Biochemist: The target is the SMc04008-like domain-containing protein, with this sequence: MDDQTRIELEAAAFRTLRAHLMEKRTDVQNIDLMNLAGFCRNCLSRWYQEAANERGIDMSKDEAREIYYGMPYDDWKAQNQTAASAEQQRDFKKSFAENVGDKG

The starting nanobody binder is: QVQLQESGGGLVQPGGSLRLSCAASGFTSSILNLYWVRQAPEKGLEWVSTINLVFDSIYYKDSVKGRFTVSRDNAKNTLYLQMNSLKPEDAAQYYCATGFARRDSSDYRGQGTQVTVSS

Co-folded model of the target and the binder:
Amino acid sequence: MDDQTRIELEAAAFRTLRAHLMEKRTDVQNIDLMNLAGFCRNCLSRWYQEAANERGIDMSKDEAREIYYGMPYDDWKAQNQTAASAEQQRDFKKSFAENVGDKG
Amino acid sequence: QVQLQESGGGLVQPGGSLRLSCAASGFTSSILNLYWVRQAPEKGLEWVSTINLVFDSIYYKDSVKGRFTVSRDNAKNTLYLQMNSLKPEDAAQYYCATGFARRDSSDYRGQGTQVTVSS
Repeated sequence: MDDQTRIELEAAAFRTLRAHLMEKRTDVQNIDLMNLAGFCRNCLSRWYQEAANERGIDMSKDEAREIYYGMPYDDWKAQNQTAASAEQQRDFKKSFAENVGDKG
Repeated sequence: QVQLQESGGGLVQPGGSLRLSCAASGFTSSILNLYWVRQAPEKGLEWVSTINLVFDSIYYKDSVKGRFTVSRDNAKNTLYLQMNSLKPEDAAQYYCATGFARRDSSDYRGQGTQVTVSS
């Protein structure tokens, strides 16, 4: 398998992951993903931004979020996310500090 | 530079339909989403729908789902918004855009086209 085909396969797997989180499992809360796995949809948008910046493409956090979510983040949040409990918020602070820190 | 030109607005009665067009030119590979947004008098800009050019995904604000349909004709570089079952709350200036206009002035959108819904 050549490098171009391998890259295309990796991109297809990412598109499937994104579609799963964005279209099939909109019920899954970002805070629960972070608390379970140490990343959430915002992390995926940030990884996209970081990859763009490494290639010399100037991309802001908000631009990357619009690319990933396909809408302004606040609109997506209002339609798809619910308020977090105090326990979820405490767990989130720990997980965010461990997995994201100042990047987020 | 991206150029966007909206058309197809007009006056309709509640329950009526309109089809908006957005003619686009000057696209670069850096443009990954096309939006329909709208603004009613004395209100902020409101997101209506997106077509994501990279992921081939289409998203709608909940209040328009089932009534509005986005499509595009790649050969003509034209984005369409089919608006059915129009309500008074849909009346607004409609824009197509490459970014959401609540951000800085670097976002591109056209001049807009007016949709008026009245009995």

All structures and binding effects here are computed rather than measured.

Numbering each chain sequentially, would the binder bind better or worse after changing phenylalanine 100 to methionine?

Structural biologist: Neither, it is predicted to be similar. In CDR3, Phe100 rests against target Glu66 and Pro72. Methionine keeps the Pro72 contact and hydrogen-bonds to Glu66 through its backbone, apparently an even trade. The starting design remains the incumbent.

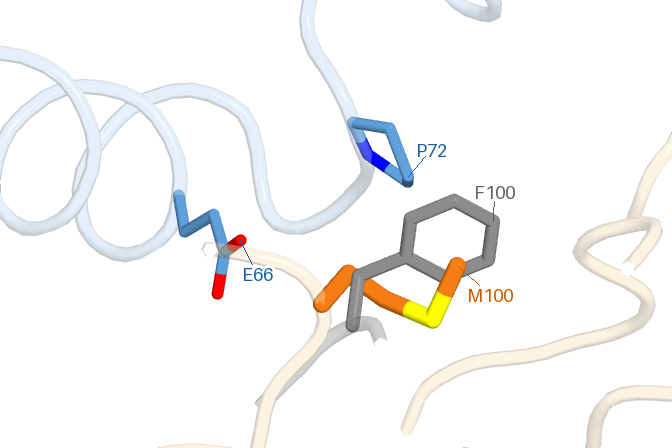
Phenylalanine 100 to methionine, with the old side chain gray, the new one orange, and target Glu66 and Pro72 blue. These views use one predicted model apiece and draw its polar contacts as dashes; the text follows the consensus of the predictions, so the two can differ.

Biochemist: If you tried leucine 32 to valine with phenylalanine 100 to isoleucine, what would you anticipate?

Structural biologist: Essentially no change in predicted binding. In CDR1, Val32 meets target Ile67 as leucine does, while Ile100 lies against target Glu66, Met71 and Pro72. Both replacements preserve hydrophobic contact, which may be why they are tolerated.

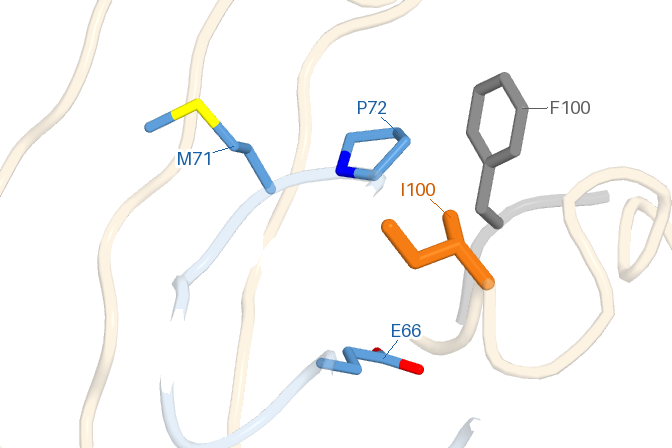
Phenylalanine 100 to isoleucine, with target Glu66, Met71 and Pro72.

Biochemist: How's binding affected by arginine 103 to lysine?

Structural biologist: It isn't, really, in the prediction. This CDR3 arginine forms a salt bridge with target Glu63, and lysine finds no lasting partner, so the bridge seems dispensable.

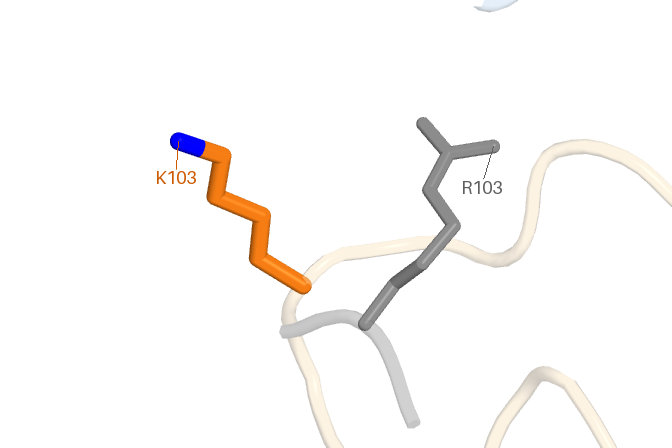
Arginine 103 to lysine, with the old binder superimposed on the new pose.

Biochemist: Is binding better or worse after tyrosine 35 to histidine and phenylalanine 55 to valine?

Structural biologist: Worse, as modelled. His35 loses the tyrosine's hydrogen bond to target Glu66. In CDR2, Phe55 spans target Phe14, Arg15, Arg18 and Ile67, whereas valine reaches only Arg18. Binder Thr50 also loses its hydrogen bond to target Gly70. Either smaller side chain could be responsible.

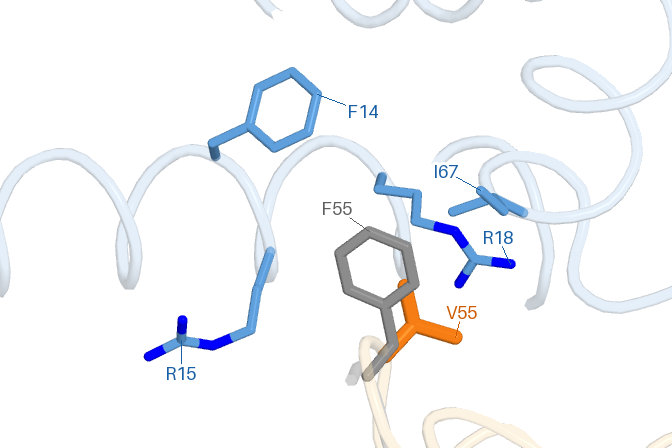
Phenylalanine 55 to valine, with target Phe14, Arg15, Arg18 and Ile67.

Biochemist: What would you expect from leucine 32 to lysine with phenylalanine 100 to tyrosine?

Structural biologist: No real change in computed binding. Lys32 still meets target Ile67, plausibly through its hydrocarbon stem. Tyr100 keeps target Glu66 but leaves Pro72, and binder Ser57 loses its hydrogen bond to target Glu23, without evident cost.

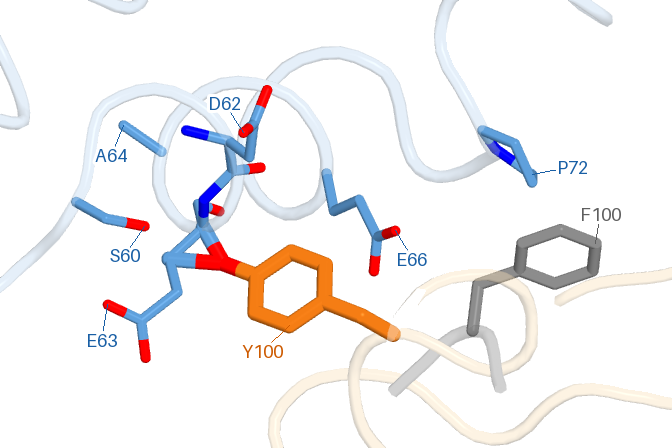
Phenylalanine 100 to tyrosine, with target residues including Glu63, Glu66 and Pro72.

Biochemist: How's binding affected by threonine 50 to leucine with phenylalanine 100 to lysine?

Structural biologist: Very negatively, by prediction. This variant cannot be placed reliably on the target, so its contacts are unknown. Leucine lacks the hydroxyl that Thr50 offers the backbone of target Gly70, and lysine swaps a ring for a charge, but their effects can't be separated.

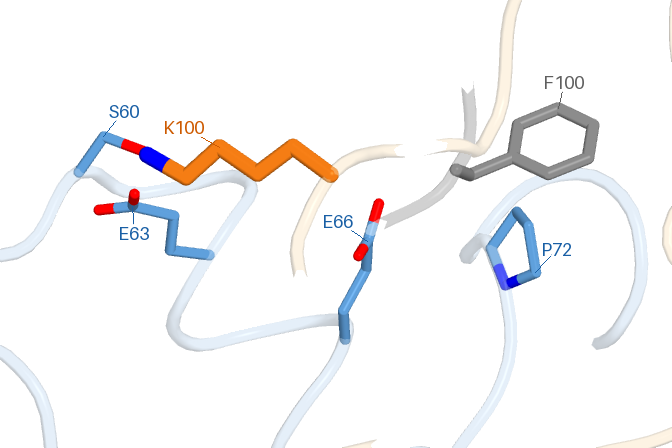
Phenylalanine 100 to lysine, superimposed on the earlier pose, with target Ser60, Glu63, Glu66 and Pro72.

Biochemist: Would it bind better or worse after asparagine 52 to tyrosine and arginine 103 to alanine?

Structural biologist: Worse, the prediction suggests. Asn52 in CDR2 hydrogen-bonds to the backbone of target Ile67, while tyrosine bonds to Glu66 instead. The binder shifts, and its framework Trp47 leaves target Met71, Pro72 and Asp75. Ala103 loses the salt bridge, but so does the harmless lysine, so I suspect the bulkier Tyr52.

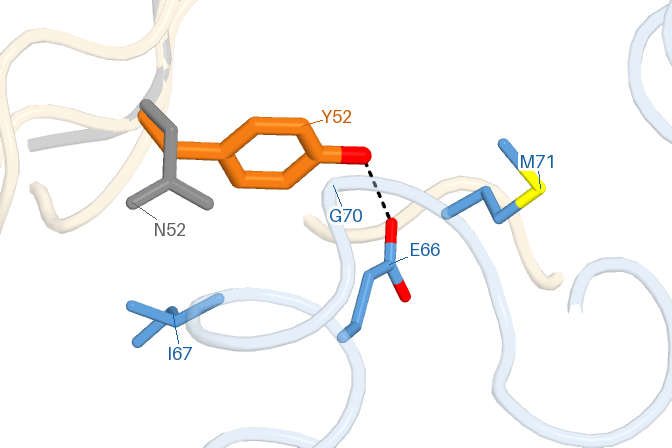
Asparagine 52 to tyrosine, the old binder superimposed on the new pose, with target Glu66, Ile67, Gly70 and Met71.

Biochemist: If you tried tyrosine 59 to tryptophan with glycine 99 to threonine, what would you anticipate?

Structural biologist: About the same predicted binding. Trp59 in CDR2 gives up hydrogen bonds to target Arg18 and Glu23 but lies against Glu23 and Met71. Thr99 in CDR3 adds a hydrogen bond to target Glu66, so gains and losses may cancel.

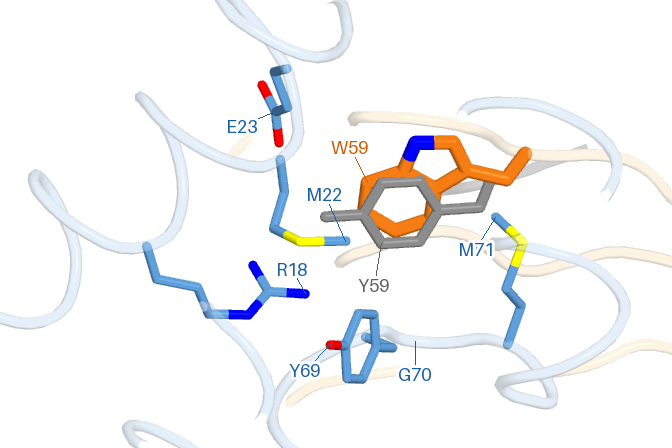
Tyrosine 59 to tryptophan, with target residues including Arg18, Glu23, Gly70 and Met71.

Biochemist: How's binding affected by leucine 32 to tyrosine?

Structural biologist: Positively, as computed, and this variant becomes the incumbent. Both side chains touch target Ile67, and binder Ser57 loses its bond to target Glu23, so the contacts don't explain the gain. Perhaps the broader ring covers that hydrophobic spot more fully.

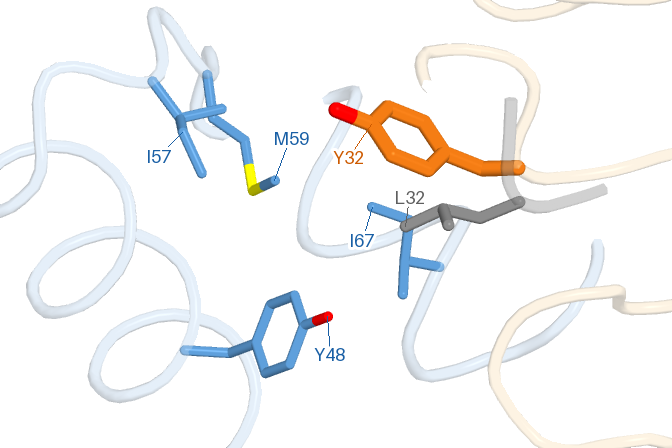
Leucine 32 to tyrosine, with target Tyr48, Ile57, Met59 and Ile67.

Biochemist: With Tyr32 in place, is binding better or worse after serine 57 to aspartate?

Structural biologist: Better, by prediction, so Asp57 joins the incumbent. This CDR2 serine only grazes target Arg18 and Glu23, whereas aspartate forms a salt bridge with Arg18, which seems to outweigh repulsion from Glu23. Binder Tyr32 also gains contact with target Glu63 and Glu66, hydrogen-bonding to the latter.

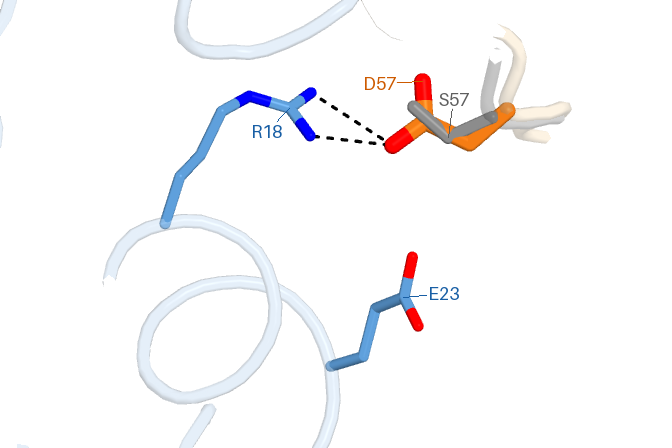
Serine 57 to aspartate, with target Arg18 and Glu23.

Biochemist: What outcome would you expect from threonine 50 to histidine?

Structural biologist: A steep decline in modelled binding. Histidine still bonds to the backbone of target Gly70, but binder Trp47 loses target Met71, and binder Tyr32 loses target Glu66. The ring may be too bulky for such a close approach.

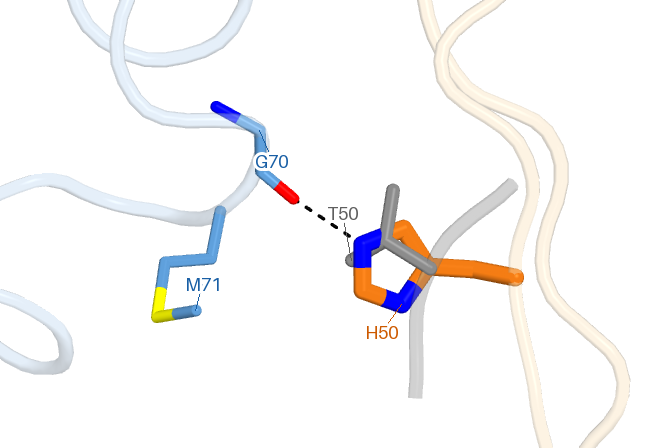
Threonine 50 to histidine, with target Gly70 and Met71.

Biochemist: How's binding affected by tyrosine 32 to glutamate?

Structural biologist: It is predicted to suffer badly, with no dependable pose to inspect. Tyr32 sits against target Glu63, Glu66 and Ile67, so the replacement presumably brings a negative charge toward two others while removing the ring.

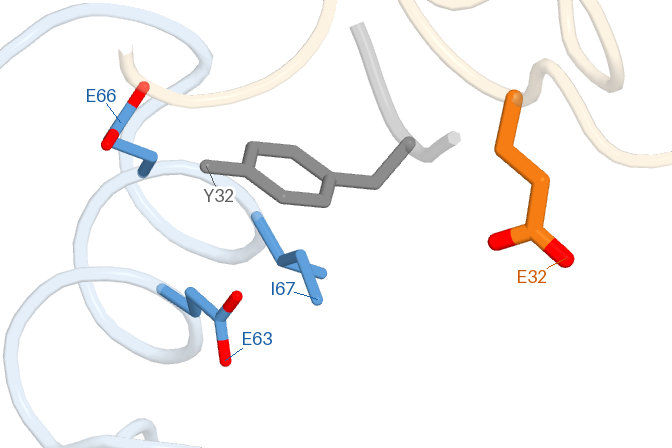
Tyrosine 32 to glutamate, superimposed on the earlier pose, with target Glu63, Glu66 and Ile67.

Biochemist: Better or worse after glycine 99 to asparagine with phenylalanine 100 to methionine?

Structural biologist: Far worse, as computed. Asn99 only brushes target Glu66, as glycine does. Met100 loses the contact with target Pro72, and the backbones of binder residues 100 and 101 both stop bonding to Glu66. Methionine alone is tolerated in the starting design, so the combination may unsettle this loop.

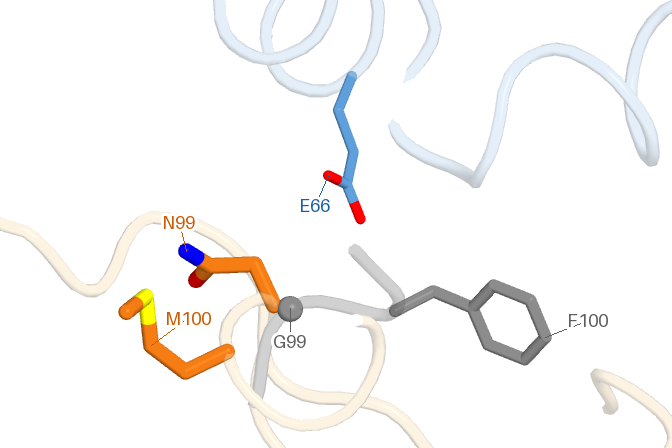
Glycine 99 to asparagine and phenylalanine 100 to methionine, the old binder superimposed on the new pose, with target Glu66.

Biochemist: If you tried phenylalanine 55 to leucine, what would you anticipate?

Structural biologist: A large predicted decline. Leucine keeps target Arg18 and Ile67 but misses Phe14 and Arg15. Hydrogen bonds from binder Val54 to target Arg15 and from binder Tyr32 to target Glu66 also disappear. Hydrophobicity alone seems insufficient, and a flat ring probably suits the arginines and phenylalanine lining this patch.

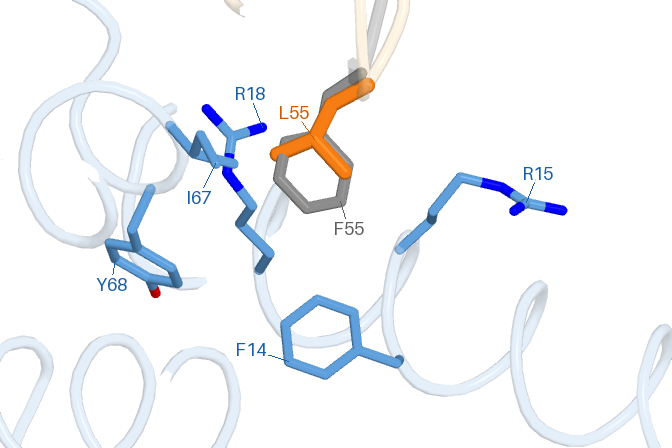
Phenylalanine 55 to leucine, with target Phe14, Arg15, Arg18, Ile67 and Tyr68.

Biochemist: How's binding affected by tyrosine 32 to aspartate with phenylalanine 100 to isoleucine?

Structural biologist: Very negatively, as modelled. The binder shifts, Asp32 retains only target Ile67, and Ile100 scarcely reaches target Glu66. Isoleucine is tolerated in an earlier variant and Glu32 is not, which points toward the acidic replacement without isolating it.

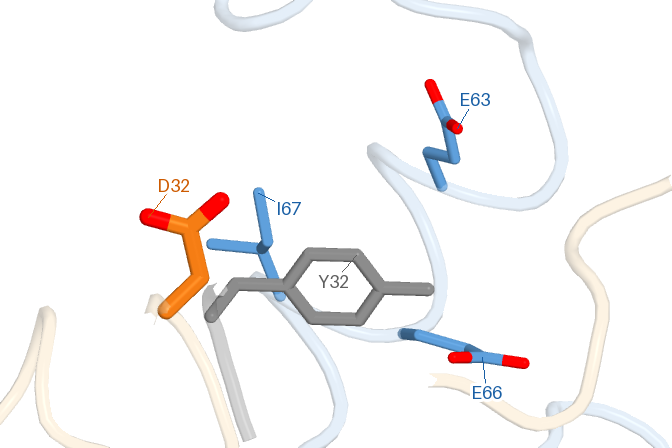
Tyrosine 32 to aspartate, with target Glu63, Glu66 and Ile67.

Biochemist: Would it bind better or worse after valine 54 to isoleucine and aspartate 56 to isoleucine?

Structural biologist: Worse, according to the prediction. In CDR2, Ile54 keeps target Ile67 but loses its backbone bond to target Arg15, while Ile56 gives up a faint contact with that arginine. Binder Phe100 also loses its hold on target Glu66 and Pro72. Neither replacement can be singled out.

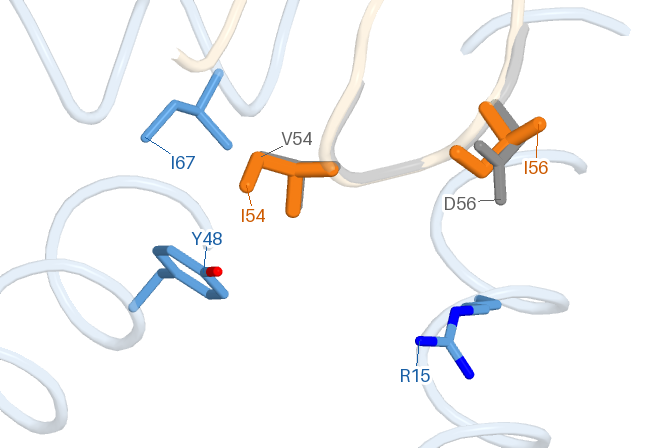
Valine 54 to isoleucine and aspartate 56 to isoleucine, with target Arg15, Tyr48 and Ile67.

Biochemist: What would you expect from serine 30 to isoleucine with phenylalanine 100 to methionine?

Structural biologist: Essentially no predicted change, so the incumbent stays. Position 30 in CDR1 makes no lasting contact either way, and Met100 keeps target Pro72 while losing its bond to Glu66. Binder Tyr32 trades target Glu63 and Glu66 for target Met59, suggesting that its hydrogen bond is not essential.

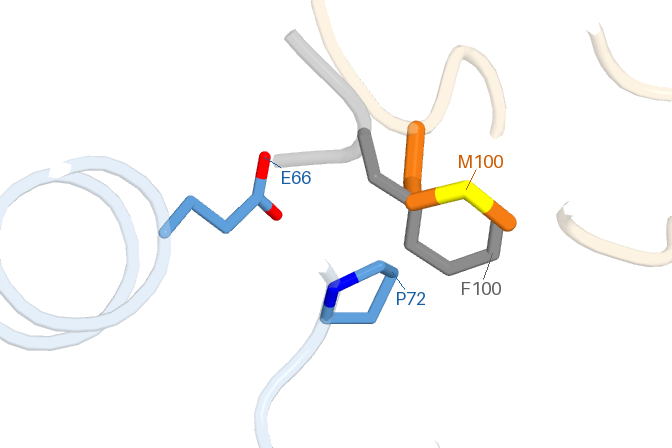
Phenylalanine 100 to methionine, with target Glu66 and Pro72.

Biochemist: How's binding affected by tyrosine 59 to asparagine with glycine 99 to asparagine?

Structural biologist: Positively, in the prediction, and both enter the incumbent. Asn59 exchanges a hydrogen bond to target Arg18 for one to the backbone of target Gly70, staying against Met71. Asn99 hardly touches target Glu66. The new bond is a plausible cause, though neither replacement is tested alone.

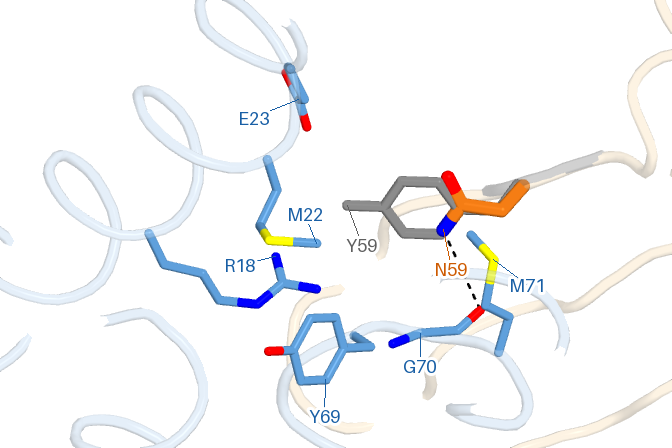
Tyrosine 59 to asparagine, with target residues including Arg18, Glu23, Gly70 and Met71.

Biochemist: Is binding better or worse after valine 54 to threonine?

Structural biologist: Neither, it is expected to be similar, and valine stays. The similarly shaped threonine still rests on target Ile67, and its backbone bond to target Arg15 goes without apparent cost.

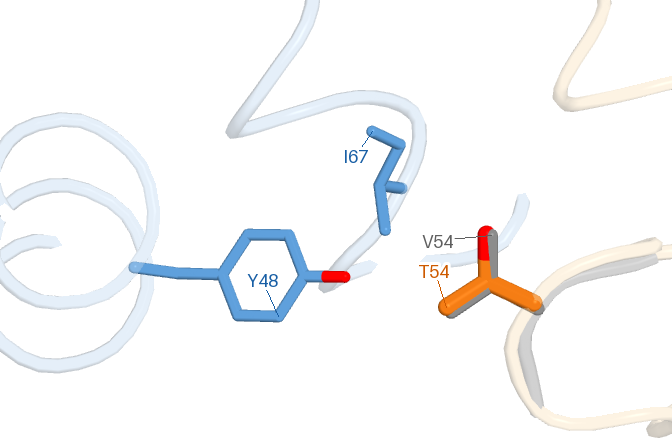
Valine 54 to threonine, with target Tyr48 and Ile67.

Biochemist: Which design comes out best overall?

Structural biologist: The one carrying leucine 32 to tyrosine, serine 57 to aspartate, tyrosine 59 to asparagine and glycine 99 to asparagine. It is predicted to bind far better than the start, with a confidently modelled interface. Its sequence is: QVQLQESGGGLVQPGGSLRLSCAASGFTSSIYNLYWVRQAPEKGLEWVSTINLVFDDINYKDSVKGRFTVSRDNAKNTLYLQMNSLKPEDAAQYYCATNFARRDSSDYRGQGTQVTVSS

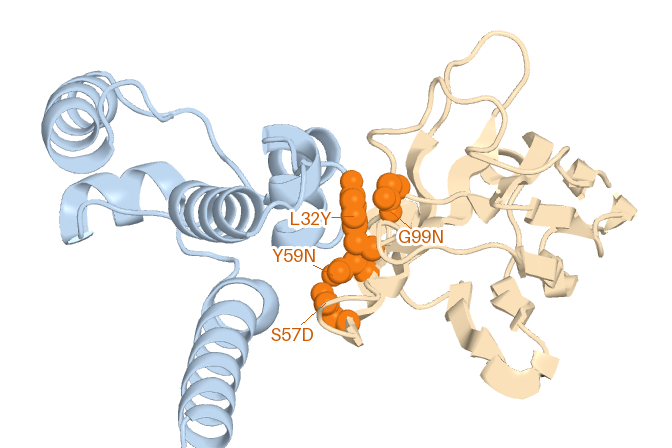
The final complex, with the target pale blue, the binder pale orange and the replaced side chains as orange spheres.

Biochemist: So what does this target want from a binder?

Structural biologist: The predictions favor two aromatic side chains: Phe55 across target Phe14, Arg15, Arg18 and Ile67, and Tyr32 over target Ile67 beside Glu63 and Glu66. They also favor Asp57 opposite target Arg18, and compact polar residues, Thr50, Asn52 and probably Asn59, that bond to the target's backbone at Ile67 and Gly70. In the best design, binder Tyr35 and Trp47 cover target Met71 and Pro72, while Tyr35 and the CDR3 backbone bond to target Glu66.

On the binder, the predictions argue against acids at 32, smaller aliphatic residues at 55, and bulk at 50 and probably 52. Arg103 appears dispensable, and position 100 accepts several large, uncharged side chains, though a replacement tolerated there in one design may not be once a neighbor changes.